User: The target is a lyase family protein from Enterobacterales, possibly a single domain of it, and the binder is a 92-residue minibinder.

Target: MQGSQSSVFDSELYSSLFTQPEMKEIWSDDNLIRCWLTFESTIAHVQAELAIIPREAAAEISAACQTLNIDWPRLAAETRSVGMAIKPLVDQIADAGSPLVKKYLHWGCTTQDLLDTALAMRMKQTLQLLRSQLVQLGAALKGMALEHR

Starting design: GDEPPSREELIDMLKEMAAEAPDPVEKKAWEALARKLAEYFDSDDDDDDADFLFFADFFERKFAKAEKSGRSAGSPSSAFFFFALFSLLLSS

Computed backbone of the complex, before any changes:
């Protein structure tokens, strides 16, 4: 008996949707990390808007997230050791950042918050891609119908 | 159920969270989110807004999940999370 699907990339029902380069990029580790970095920047700006942290801290966190040169071997090793990638990623941002980044980064967040956010962001990216493909298909079918009336 | 809240239901939920918030920071966060959503609804005249329906579904699922795990859905960290989620998914 074949085991159940363990991911969208292993599904017999959905594998054709995830073999295209654009779909593979959406669900790549690179994009997952981008989603997490975007979340950390966004939550800092929300907290600055609410005057909970300094605006300068949010700006420096955002800059650190945008310019981070990820140490992939370290990230992989620490992920294996800790059992998750989020804490090791946050540690790299803090290590590269100023004292303000170290003080305010990831304030008030849980690892589940980042997991849920990245899922939501990548599901939205997937739906946008599928919608654009359906629009393109519809335009092509309309053009074929007009040519062969 | 599984249906996401309507625009009015979501605004009412956020106002209730703000009114019941024991922490001033939490109250401020819920009030700010309600204001941002109201502004979004004023700028969007599409009742079938797919972006909003997607956001509302994730909002309700996260809220229910926090309740089942024993984490208060009305905590300050939840308010910040939903505010950030609004910014990321609705971009207004």
């Amino acid at each position: 008996m074949q085991g159940s699907q363990s991911s969208v990339f292993d599904s017999e029902l959905y594998s054709s949707l995830f073999t295209q380069p654009e779909m593979k990029e959406i669900w790549s580790d690179d994009n997952l990390i981008r989603c997490w970095l975007t979340f950390e920047s966004t939550i800092a700006h929300v907290q600055a808007e609410l005057a909970i942290i300094p605006r300068e801290a949010a700006a420096e966190i955002s800059a650190a997230c945008q310019t981070l040169n990820i140490d992939w071997p370290r990230l992989a090793a620490e992920t294996r050791s800790v059992g998750m990638a989020i804490k090791p990623l946050v540690d790299q941002i803090a290590d590269a950042g100023s004292p303000l980044v170290k003080k305010y980064l990831h304030w008030g967040c849980t690892t589940q918050d980042l997991l849920d956010t990245a899922l939501a962001m990548r599901m939205k990216q997937t739906l946008q891609l599928l919608r654009s493909q359906l629009v393109q298909l519809g335009a092509a079918l309309k053009g074929m119908a007009l040519e062969h009336r | 159920g599984d249906e996401p809240p309507s625009r009015e239901e979501l605004i009412d939920m956020l106002k209730e969270m703000a009114a019941e918030a024991p922490d001033p920071v939490e109250k401020k966060a819920w009030e700010a989110l309600a204001r941002k959503l109201a502004e979004y609804f004023d700028s969007d005249d599409d009742d079938d807004d797919a972006d909003f329906l997607f956001f509302a579904d994730f909002f309700e699922r996260k809220f229910a999940k926090a309740e089942k795990s024993g984490r208060s859905a009305g905590s300050p960290s939840s308010a910040f999370f939903f505010f950030a989620l609004f910014s990321l998914l609705l971009s207004s």

How does this design sit?

Expert: All structures and binding outcomes here are model predictions, not measurements. The binder's helix 4 lays Phe80, Phe81, Phe83, Ala84, Leu88 and Leu89 across a largely nonpolar surface that includes target Phe39, Ile43, Leu50 and Met121. From helix 3, Phe54 and Phe58 cover target Ala120, while Lys62 forms salt bridges with target Asp113 and Asp116. From helix 2, Val25, Lys28 and Lys36 meet target Ile52, Leu50 and Glu49, respectively.

User: Taking this as the incumbent, does Phe58Tyr/Arg71Ser enhance binding?

Expert: No, it reduces predicted binding. In helix 3, Tyr58 trades the phenylalanine's contact with target Ala120 for a hydrogen bond to target Asp116, and binder Phe54 loses target Leu127. Loop residue 71 gives up only glancing contacts. The new polar bond may not repay the lost packing.

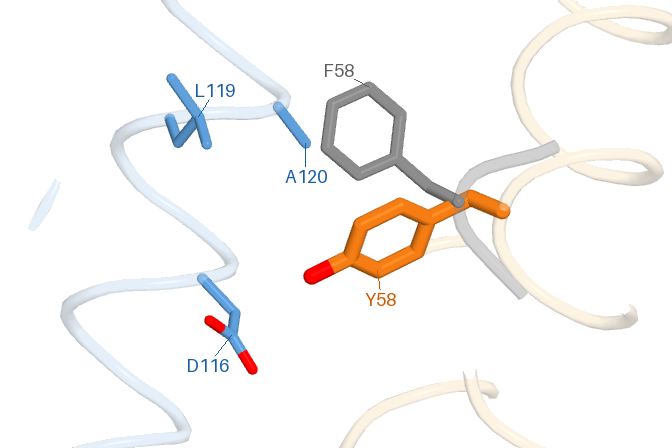
Phe58Tyr beside target Asp116, Leu119 and Ala120, with the old side chain gray, the new one orange and target residues blue. Each close-up shows one of several predicted models, with close polar atoms joined by dashes; only those that persist from model to model count as bonds in the text.

User: Would you expect Arg35Val/Leu88Lys to help the binder engage?

Expert: No, it should hinder engagement severely, and no reliable binding arrangement emerges. Arg35 has no stable target contact, whereas Leu88 nestles against target Phe39, Thr42 and Met121. Burying a charge there is the likelier problem.

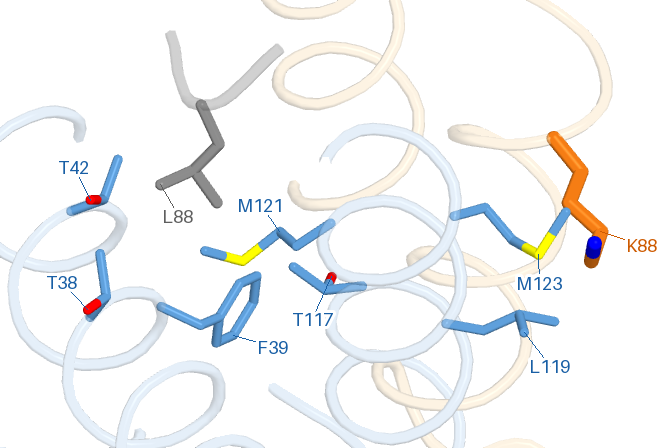
Leu88Lys, overlaid on the earlier design's pose, near target Phe39, Thr42 and Met121.

User: Is Phe81Met/Ala84Leu an upgrade?

Expert: No, a large predicted downgrade, and the model cannot place the binder with confidence. In the incumbent, both residues touch target Phe39, with Ala84 also against target Ile43. Leucine may crowd that space while methionine gives up a flat ring, but their effects cannot be separated.

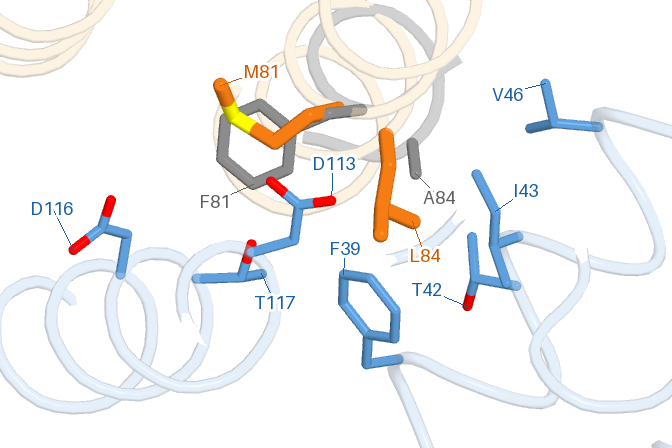
Phe81Met/Ala84Leu near target Phe39, Ile43 and Asp113.

User: What would you expect Phe58Trp/Leu88Tyr to do to binding strength?

Expert: Probably nothing. Trp58 keeps target Ala120 and adds Leu119. Tyr88 leaves target Phe39 and Thr42, keeps Met121, reaches Lys124 and hydrogen-bonds to Gln125. Binder Leu89 loses target Ala120 and its backbone bond to Lys124, so gains and losses may cancel.

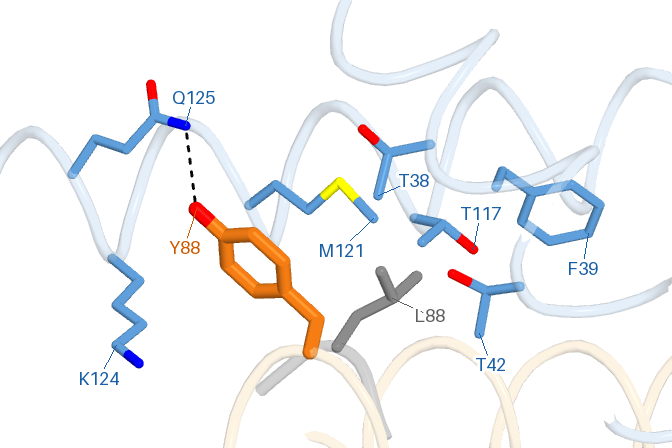
Leu88Tyr near target Phe39, Met121, Lys124 and Gln125.

User: What does Lys28Phe/Leu89Trp do to the strength of the complex?

Expert: It weakens it greatly in the prediction, leaving the binder's placement uncertain. The substitutions remove Lys28's hydrogen bond to the backbone of target Leu50 and replace Leu89, which fits against target Ala120, Met121 and Lys124. Either bulky ring could be hard to accommodate.

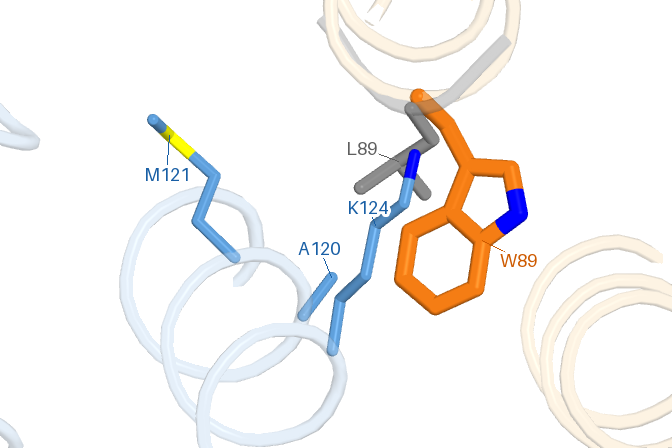
Leu89Trp beside target Ala120, Met121 and Lys124.

User: Compared with the incumbent, does Lys28Leu/Phe83Trp improve binding?

Expert: No, predicted binding is on a par. Leu28 lets go of target Leu50, while Trp83 keeps target Val46 and Leu50 and adds Glu49. Either the larger ring compensates, or Lys28's hydrogen bond matters little.

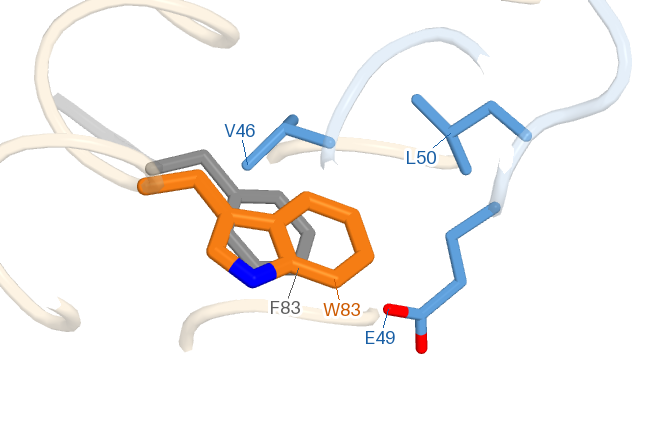
Phe83Trp beside target Val46, Glu49 and Leu50.

User: Does Asp47Ala/Leu88Ile enhance binding?

Expert: Yes, it enhances predicted binding, and this design becomes the incumbent. Ile88 keeps target Phe39, Thr42 and Met121 and adds Thr38, although binder Leu89 loses some packing. Isoleucine branches closer to the backbone, which may suit this patch. Binder loop residue 47 has no lasting target contact in either form, but removing its charge could also contribute.

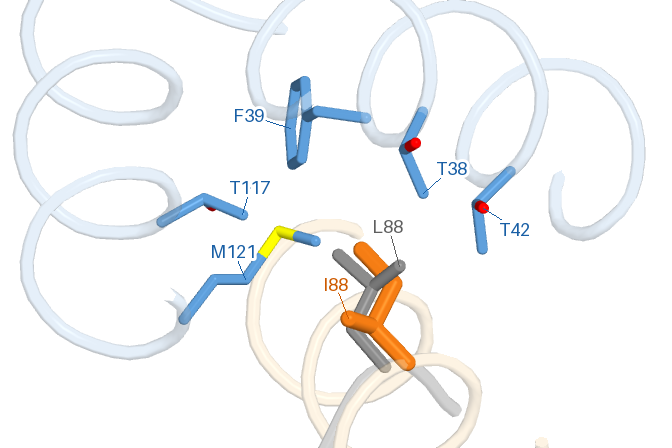
Leu88Ile among target Thr38, Phe39, Thr42 and Met121.

User: Should Phe58Tyr/Ser87Gly help engagement?

Expert: No, it should hinder it badly. Phe58 rests against target Asp116 and Ala120, but Tyr58 only grazes Asp116. Gly87 loses serine's light contact with target Thr42 and Val46, and glycine's flexibility may also loosen helix 4.

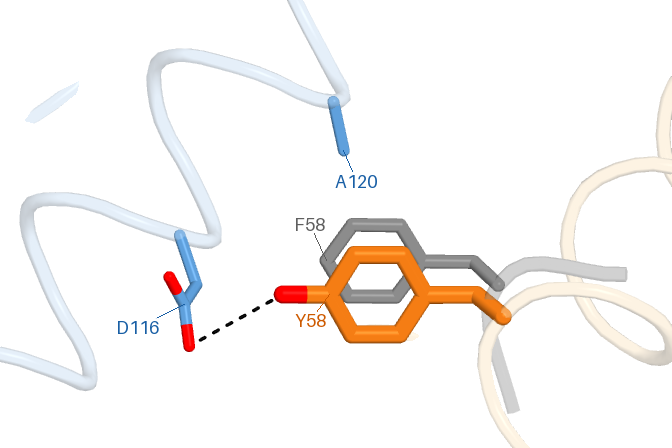
Phe58Tyr near target Asp116 and Ala120.

User: Is Leu85Ile/Ile88Leu an upgrade?

Expert: No, a steep predicted downgrade. Both positions keep their partners, target Thr117 for 85 and target Thr38, Phe39, Thr42 and Met121 for 88. Binder Phe80 and Phe81 lose some contacts while Lys62 and Leu89 gain some. These shifts do not readily explain so large a drop.

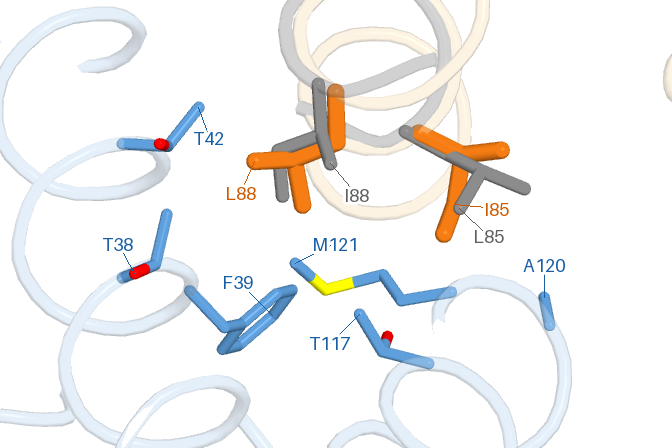
Leu85Ile/Ile88Leu near target Thr38, Phe39, Thr42, Thr117 and Met121.

User: What effect would you expect from Phe54Tyr/Ile88Val?

Expert: Probably weaker binding. In helix 3, Tyr54 keeps target Ala120 but loses Met123 and Leu127, and the shorter Val88 no longer reaches target Thr38 or Phe39. Both changes thin out nonpolar packing, which plausibly accounts for the decline.

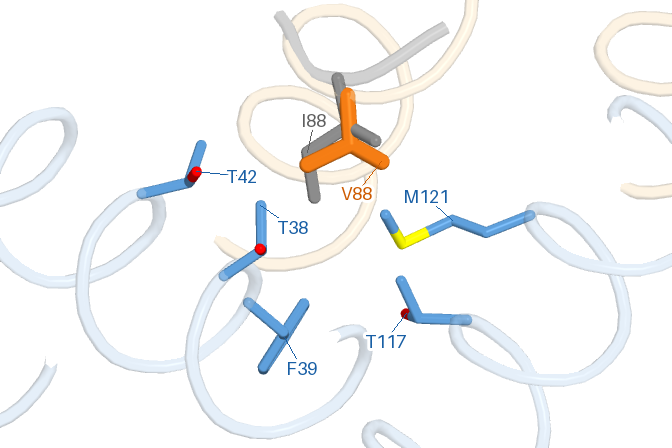
Ile88Val near target Thr38, Phe39, Thr42 and Met121.

User: What does Phe54Ile/Leu89Tyr do to the complex?

Expert: It is predicted to weaken it. Ile54 merely brushes target Leu127, where phenylalanine spans Ala120, Met123 and Leu127. Tyr89 swaps target Met121 for Ala120 and Lys124 and keeps the backbone hydrogen bond. The lost coverage at 54 looks the likelier cost.

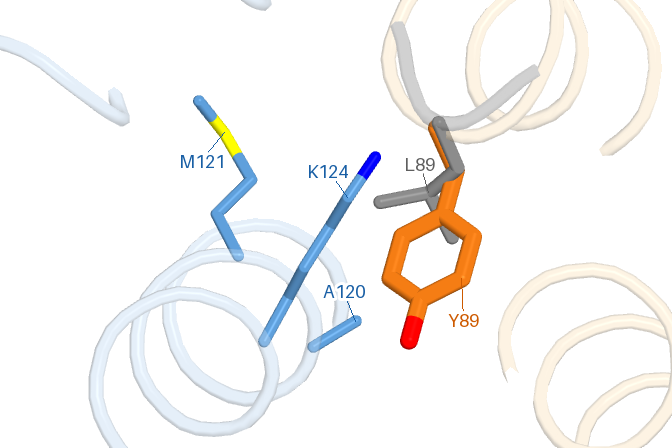
Leu89Tyr beside target Ala120, Met121 and Lys124.

User: Against the incumbent, does Lys62Thr/Leu85Tyr improve binding?

Expert: No, computed binding declines sharply. Short, neutral Thr62 loses the salt bridge to target Asp116. Tyr85 keeps target Thr117 and extends to Ala120, which binder Phe58 now loses. The missing charge and crowding by the new ring could both matter.

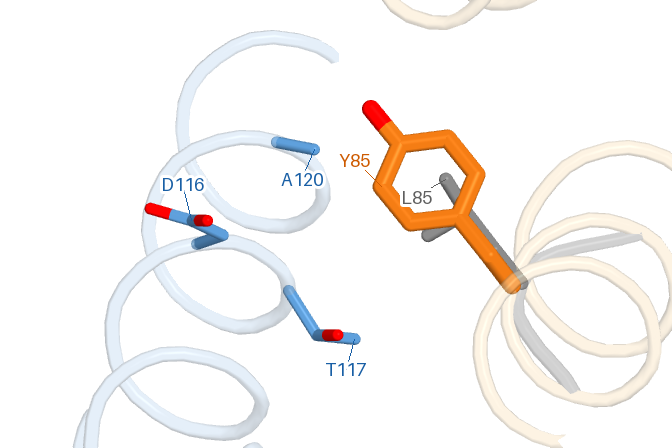
Leu85Tyr near target Asp116, Thr117 and Ala120.

User: Does Lys36Leu/Ser77Ala enhance binding?

Expert: No, it greatly reduces predicted binding. Leu36 cannot form lysine's salt bridge with target Glu49. In helix 4, Ala77 still skims target Gly108 but loses serine's faint contact with Asp113, and binder Phe80 loses Gly108. The broken charge pair is the most evident suspect.

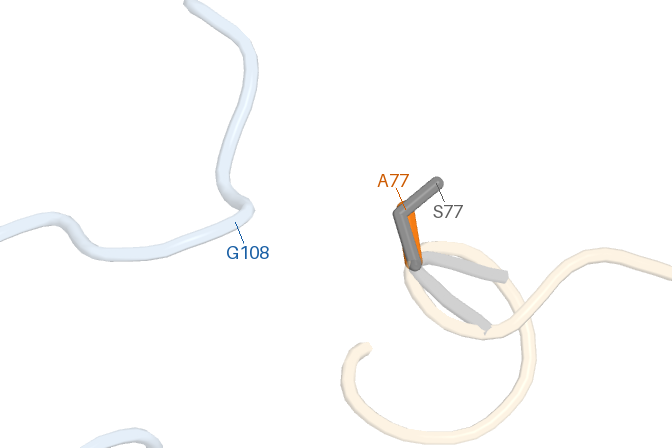
Ser77Ala beside target Gly108.

User: Would Phe81Ile/Ile88Met help the binder engage?

Expert: No, it should hinder it considerably. Ile81 keeps target Phe39 and Asp113 but loses Asp116. Met88 retains all of isoleucine's partners and adds target Thr117, while binder Ala84 loses target Phe39. So much is preserved that the contacts leave the size of the loss unexplained.

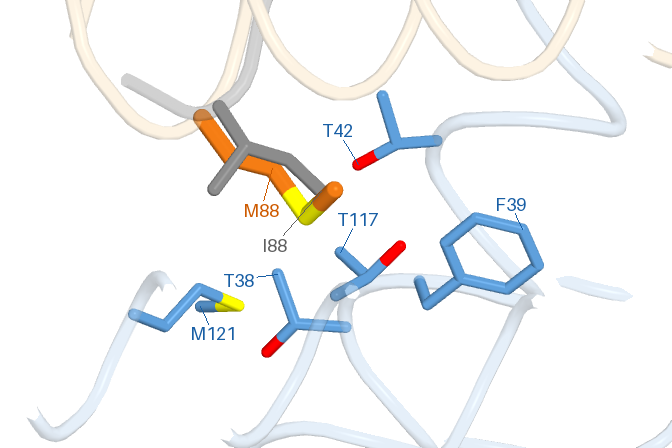
Ile88Met among target Thr38, Phe39, Thr42, Thr117 and Met121.

User: Is Ala29Trp/Phe58Gln an upgrade?

Expert: No, a major downgrade in the model. Where alanine just brushes target Leu50, Trp29 in helix 2 presses against Leu50 and Ile52. However, binder Val25 loses target Ile52 and Phe80 loses Leu50, so the ring seems to displace existing packing. Gln58 keeps target Ala120 but lacks an aromatic face and loses Asp116.

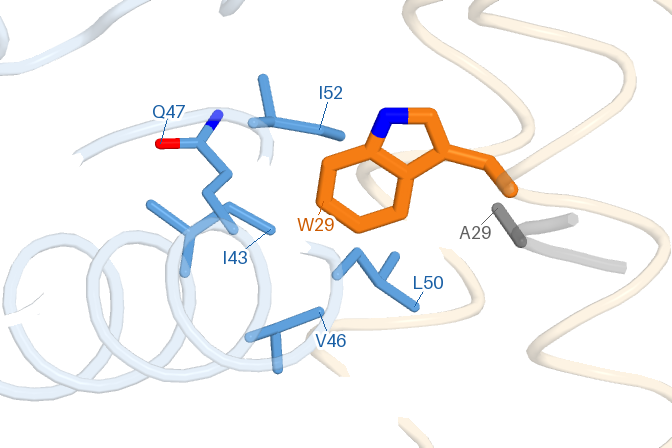
Ala29Trp near target Val46, Leu50 and Ile52.

User: What should Lys62Arg/Leu85Thr do to binding strength?

Expert: Probably strengthen it, making this design the incumbent. Arg62 bridges both target Asp113 and Asp116, where the preceding incumbent's lysine holds only Asp116, and binder Lys65 now engages target Gln112 and Asp116. Arginine's broad charged group plausibly suits the paired acids. Thr85 has only slight contact with target Thr117, less than leucine, and binder Lys28, Asp51 and Phe80 each lose an interaction. Neither substitution can take sole credit.

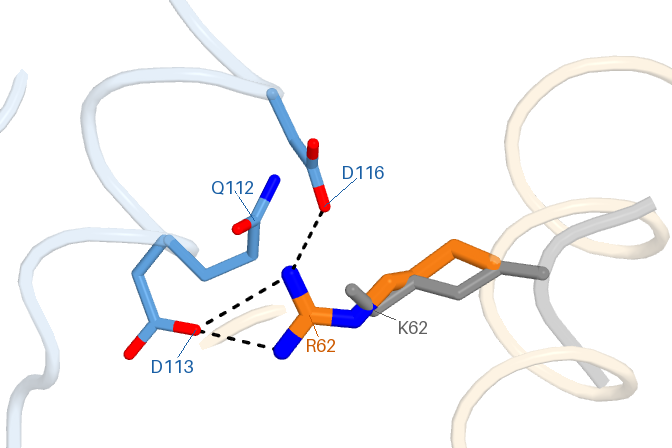
Lys62Arg beside target Gln112, Asp113 and Asp116.

User: What does Glu26Ala/Phe81Ala do to the strength of the complex?

Expert: It weakens the modelled complex. Binder residue 26 makes no consistent target contact either way. Ala81 keeps target Asp113 but cannot reach Phe39, and binder Lys65 loses target Gln112. Some polar contacts return elsewhere, apparently without making up for the missing ring.

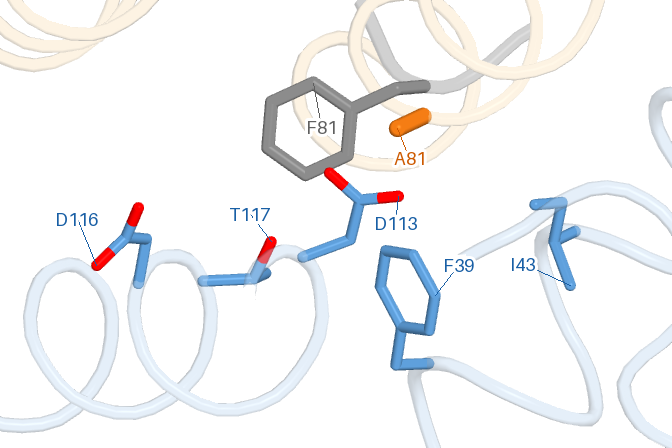
Phe81Ala near target Phe39, Ile43 and Asp113.

User: Which design is best overall?

Expert: The one carrying Asp47Ala/Lys62Arg/Leu85Thr/Leu88Ile. It is predicted to bind far better than the start, with a confidently modelled interface.

Final design: GDEPPSREELIDMLKEMAAEAPDPVEKKAWEALARKLAEYFDSDDDADDADFLFFADFFERRFAKAEKSGRSAGSPSSAFFFFATFSILLSS

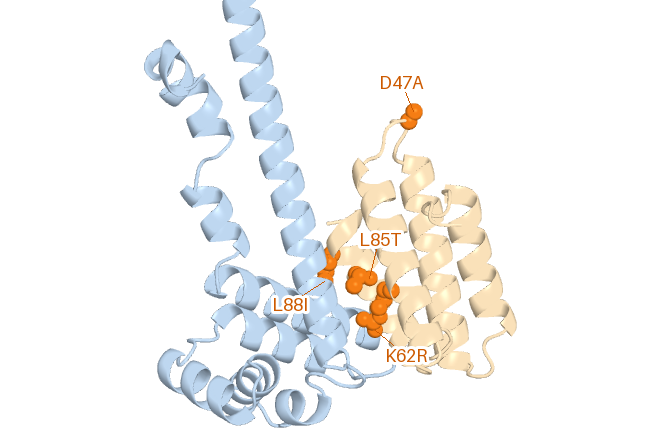
The whole final complex, with the target pale blue, the binder pale orange and side chains that differ from the start as orange spheres.

User: What does this target want from a binder?

Expert: The predictions favor a nonpolar core flanked by positive charges, although paired substitutions make each preference an inference.

On the binder's helix 4, they favor isoleucine at 88 against target Thr38, Phe39, Thr42 and Met121, phenylalanine at 81 against target Phe39, a small residue at 84 and leucine at 89. Aromatic rings at 80 and 83 cover target Leu50 and its neighbors, and tryptophan appears tolerated at 83. On helix 3, they favor phenylalanine at 54 and a largely nonpolar ring at 58 over target Ala120.

Around that core, they favor arginine at binder position 62, supported by Lys65, for the acidic patch of target Asp113 and Asp116, and lysine at 36 for target Glu49.

They argue against a charge at binder position 88, tyrosine or glutamine at 58, glycine within helix 4, removing either the 36 or the 62 charge, and large rings at 29 or 85, where new contacts seem to come at their neighbors' expense.